# A minibinder at the strand edges of an Hsp20 protein

A single lysine of the target, an Hsp20/alpha crystallin family protein from a Verrucomicrobiota bacterium, lay against both a helix and a strand of the starting minibinder. All structures and changes in binding described here were predicted, and none was measured.

Target sequence: MDMSREPEKQPRWWVPHTDVFVTDAGMTILVELAGTRKEDLEVTVEGGRLRIQGDRPHPYPGNHAGTTHLVREIEFGNFETVLEVPQGYEIKKAKASYAAGFFRIEVPKQL

Starting binder: NPANRRMRLIVTATKDGVSEPTTLVFDQAELREALAEMFQKIARLAMEPGVVAELTYEDADAQ

That lysine was K92. The binder's helix ran from it across nonpolar target residues, including V43 and V45, toward K38 and Y98. The binder's third strand formed backbone hydrogen bonds with target A94 and A96.

## The helix face and its borders

The first design combined the binder substitutions L31I and F39K and ranked far worse than the start, which served as the baseline. L31 had rested on target K92, and F39 among V43, V45, L50, I91 and A94. No reliable complex emerged, plausibly because burying a lysine there is costly.

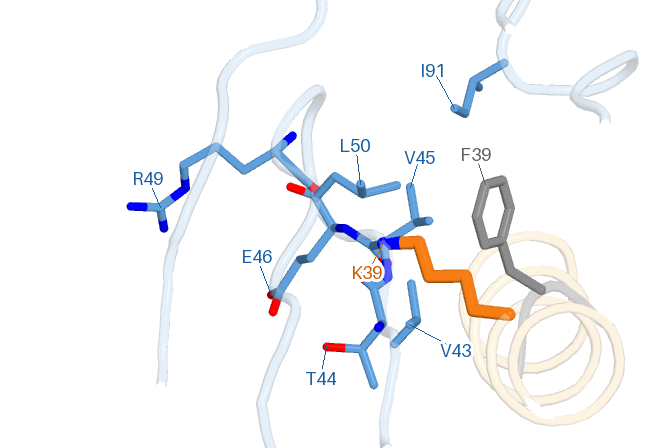
F39K laid onto the earlier pose, with the old side chain gray, the new one orange and target residues including V43, V45, L50 and I91 blue. In every panel, a dashed line is a polar contact in that particular model; only those that persist from model to model count as bonds in the text.

With L35V and V52R, the design was far less likely to bind, by the model. L35 had leaned on target V45 and K92, while V52 only grazed A96 and S97. The binder could not be placed confidently, so shorter reach and added charge both remained possible causes.

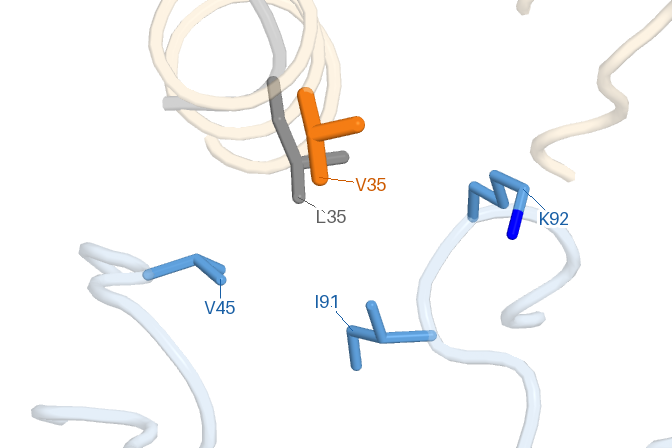
L35V beside target V45, I91 and K92.

L31F with E48M ranked worse. Phenylalanine kept the contact with target K92, but methionine gave up the salt bridge to K38 and scarcely reached it. The lost charge pair was the more visible explanation.

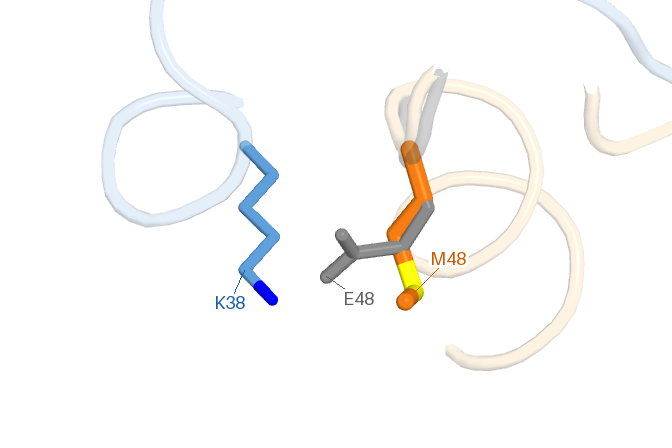
E48M beside target K38.

Introducing A46W and A53W made the ranking far worse. Both alanines had sat where the backbones met, hydrogen bonding to target Y98 and A96 respectively. No dependable pose remained, suggesting too little room for indole rings.

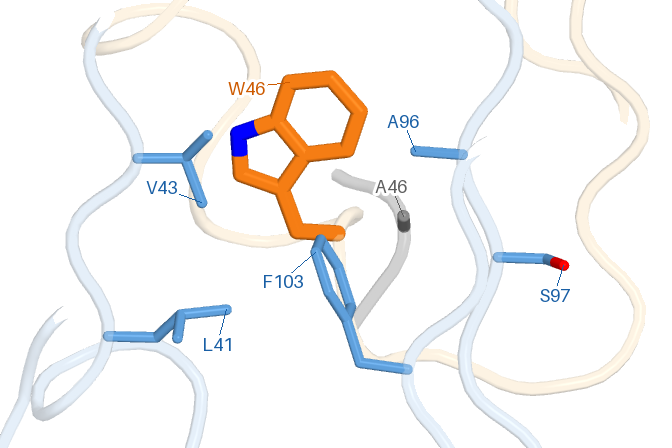
A46W overlaid on the earlier pose, near target A96, S97 and F103.

F39M with I42L ranked far better and became the baseline. M39 kept the contacts with target V43, V45, L50 and I91 but left A94, while L42 settled against A94 and A96, which isoleucine had only brushed. The pair may have fitted this nonpolar surface more closely, outweighing a lost hydrogen bond from binder R44 to the target's L41 backbone.

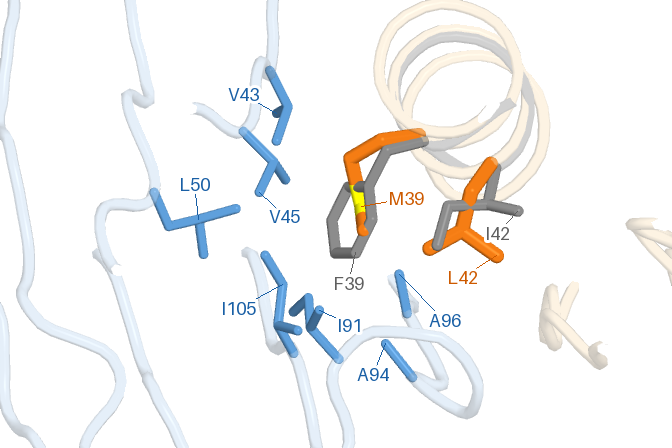
F39M and I42L among target V43, V45, L50, I91, A94 and A96.

## Backbone contacts and the nonpolar patch

A53Q and Y57E left the design far less likely to bind than this baseline, by the model. A53 had paired with target A96, and Y57 had lain against K92. Although glutamate could in principle attract that lysine, no credible arrangement was found; crowding or loss of the ring may have been responsible.

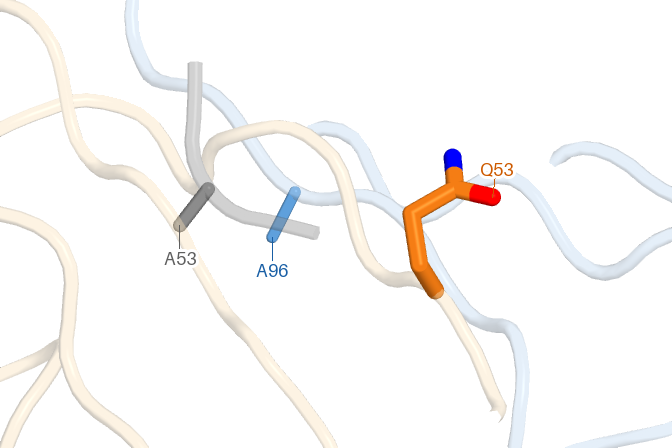
A53Q overlaid on the earlier pose, beside target A96.

The design carrying Q40W and A46L ranked far worse. Q40 had hydrogen bonded to the backbone of target L41 and V43, and A46 had fitted against A96 and S97. The pose became uncertain, perhaps because tryptophan cannot reproduce an amide's bonding and leucine needs more space.

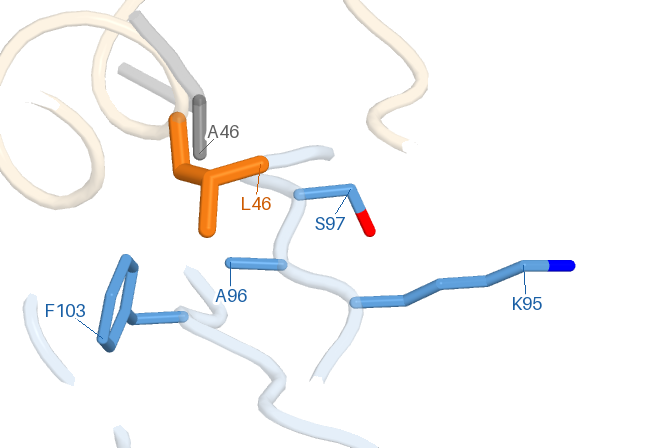
A46L placed on the earlier pose, near target A96, S97 and F103.

A far worse ranking followed A43I with R44D. Isoleucine added target L41 to alanine's contacts with V43 and F103. R44 had skimmed K38, E39 and L41, whereas aspartate skimmed only K38. The branched side chain may have crowded the interface, or the acid may have been unwelcome near E39.

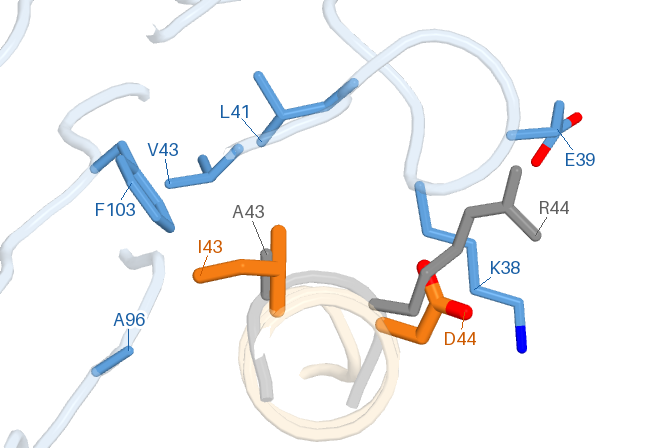
A43I and R44D near target K38, E39, L41, V43 and F103.

M39F with V52I ranked about level with the baseline and was not kept. Phenylalanine additionally reached target A94 and I105, binder R44 regained its bond to L41, and position 52 stayed peripheral. Either residue thus seemed acceptable at 39, pointing to L42 as the source of the earlier gain, although V52I prevented a clean comparison.

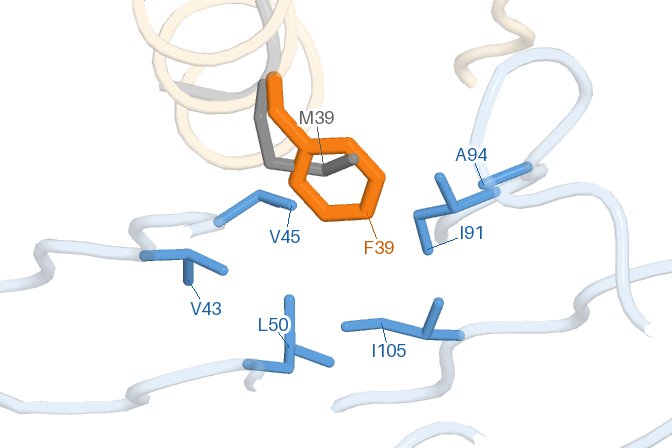
M39F among target V43, V45, L50, I91, A94 and I105.

After A53L and L55K, binding was far less likely, by the model. Both positions had paired with the target strand, at A96 and A94, and L55 had also touched K92. No trustworthy pose was left. Added bulk, or a positive charge beside that lysine, could have disrupted the pairing.

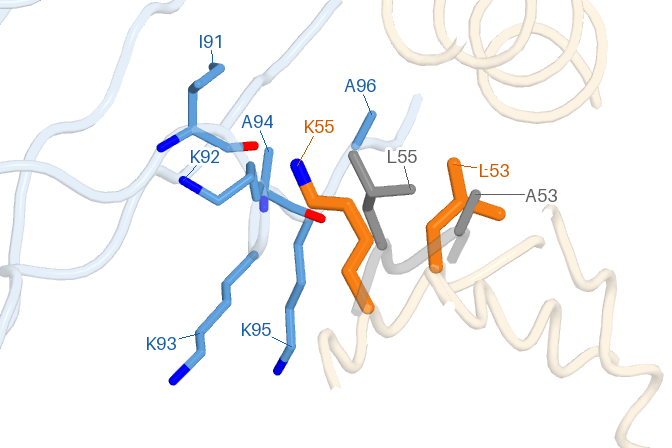
A53L and L55K overlaid on the earlier pose, along target I91 to A96.

## Along the helix and its neighbouring strands

L35D with A46G ranked far worse. The design had no settled placement, but aspartate would have put charge where leucine met target V45. Glycine removed the methyl group facing A96 and S97, and both substitutions tend to weaken helices.

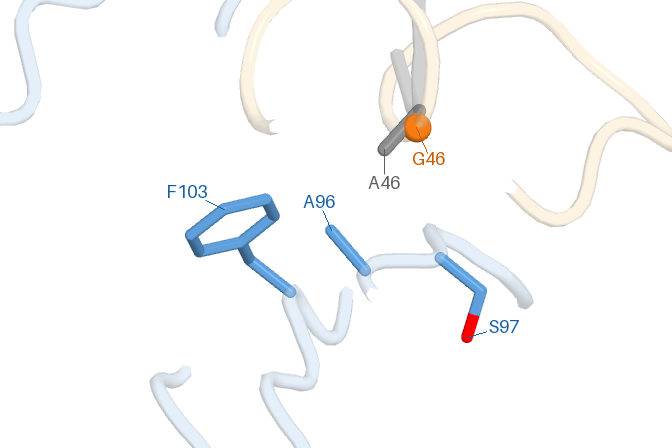
A46G near target A96, S97 and F103.

Pairing Q40L with M47I made binding far less likely, by the model. Leucine lacked the amide that had bonded to the target backbone. Isoleucine lacked the reach of M47, which had extended among target T36, R37, K38, L41, Y98 and F103. Either loss could explain the absence of a reliable pose.

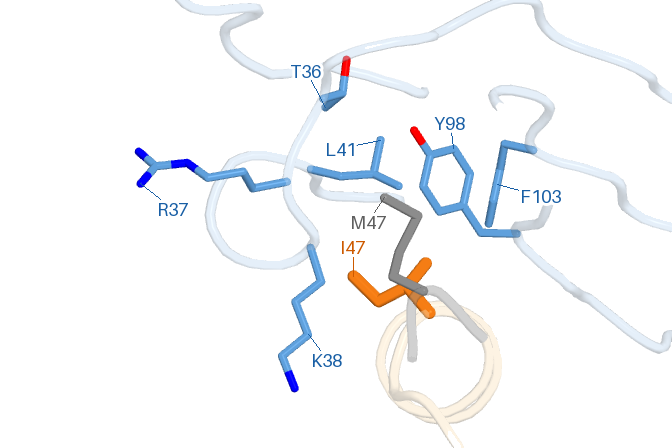
M47I among target T36, R37, K38, L41, Y98 and F103.

Q40K and A53W together ranked far worse. Lysine can donate hydrogen bonds but, unlike glutamine, cannot accept one from the target backbone, and tryptophan brought bulk to the pairing with target A96. With the complex poorly defined, both explanations remained inferences.

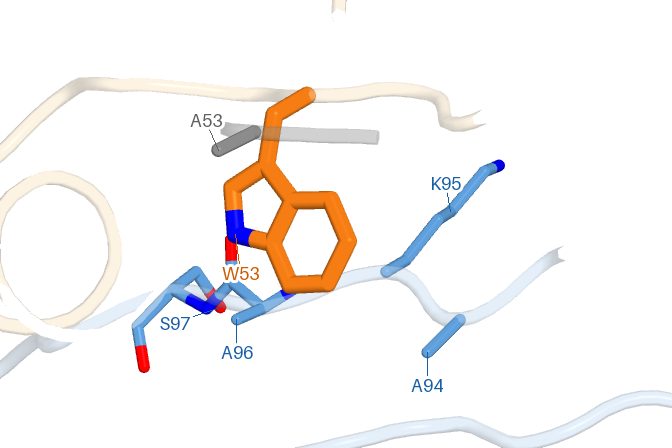
A53W placed on the earlier pose, along target A94 to S97.

The combination of L9V and L35M ranked far worse. V9 lost a faint contact with target K92, while M35 kept K92 but lost V45. New contacts from binder R44 to K38 and L41, and from binder L55 to K93, did not compensate. The contacts alone hardly explained so large a decline.

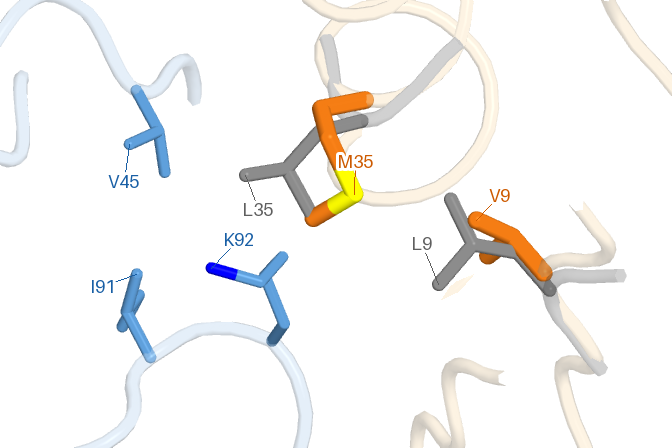
L9V and L35M near target V45, I91 and K92.

With L31Y and A53M, the model judged binding far less likely. Larger side chains replaced those at target K92 and A96, and the binder's position became doubtful. Every enlargement of A53 had fared similarly, suggesting limited space, though each came with another substitution.

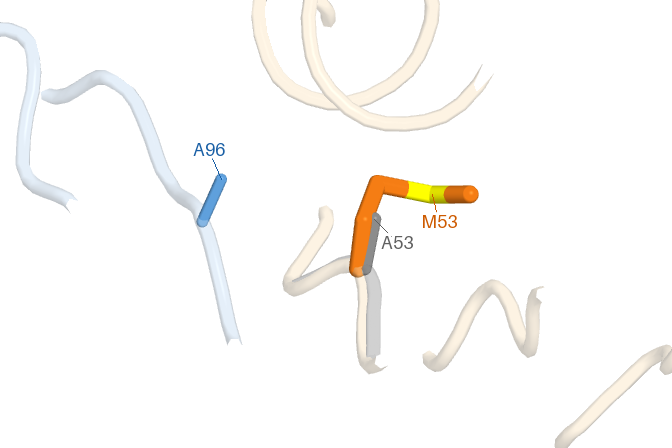
A53M beside target A96.

## The rim and the ends of the helix

R32Y with V52A ranked worse. R32, initially salt bridged to target E46, had no persistent contact in the baseline, and tyrosine made none either. A52 still grazed A96 but no longer S97, while binder R44 recovered its bond to L41. These small shifts offered no clear cause.

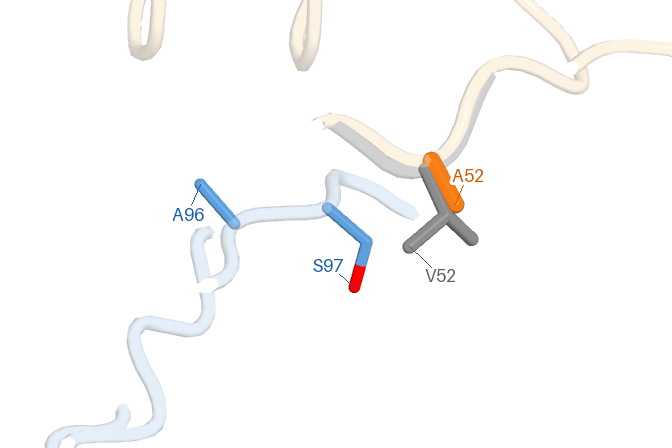
V52A near target A96 and S97.

A43T and V51W gave a design less likely to bind, by the model. Threonine added target L41 to V43 and F103, while W51 kept only a glancing contact with S97. As with isoleucine, a branched residue at 43 touched more without evident benefit, hinting that alanine already fitted.

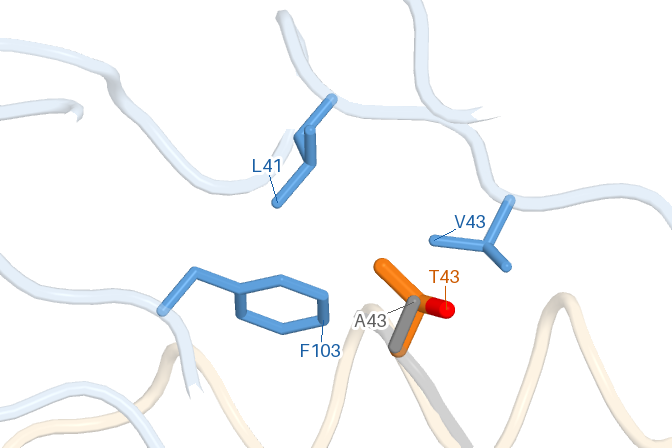
A43T among target L41, V43 and F103.

V25T with R32E ranked better, and both were carried into the baseline. Position 25 had no lasting target contact before or after, and E32 lay near target E46, where repulsion would be expected. Binder R44 gained packing against K38 and its bond to L41, but worse designs had done so too. The contacts left the improvement unexplained.

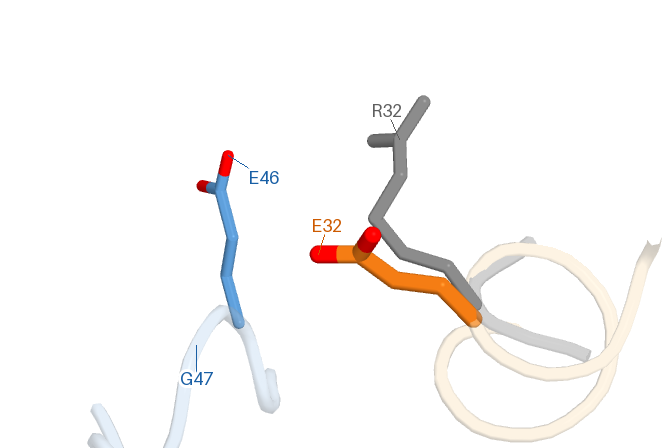
R32E near target E46 and G47.

M47E with A53F ranked far worse than the updated baseline. Glutamate would have brought charge against target L41, Y98 and F103, where methionine had nestled, and phenylalanine may have crowded the pairing at A96. No convincing complex was predicted.

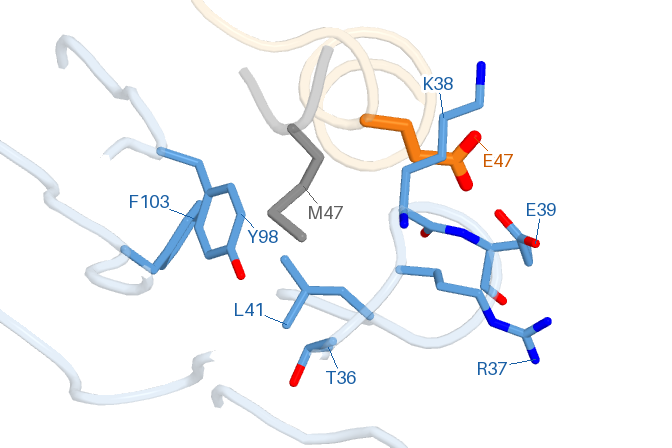
M47E overlaid on the earlier pose, near target K38, L41, Y98 and F103.

## The interface as a whole

The best design carried V25T, R32E, F39M and I42L. It ranked far better than the start, with a confidently predicted interface.

Final binder: NPANRRMRLIVTATKDGVSEPTTLTFDQAELEEALAEMMQKLARLAMEPGVVAELTYEDADAQ

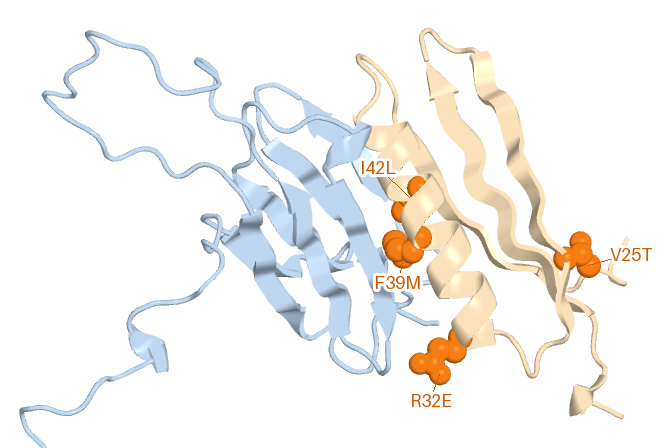
The final complex, with the target pale blue, the binder pale orange and side chains that differ from the start as orange spheres.

Because substitutions came in pairs, preferences at single positions were inferred. The predictions favored a nonpolar helix face on the binder: leucine at 35, methionine or phenylalanine at 39 over target V43 and V45, leucine at 42 against A94 and A96, and methionine at 47 beside Y98 and F103. Around it they favored binder Q40 for bonding to the target backbone, E48 for pairing with target K38, and L31, L55 and Y57 against target K92.

Where the chains came close, at binder positions 43, 46 and 53, the predictions favored alanine. They disfavored designs that added bulk there, replaced the amide at 40, or put charge at 35, 39, 47 or 55.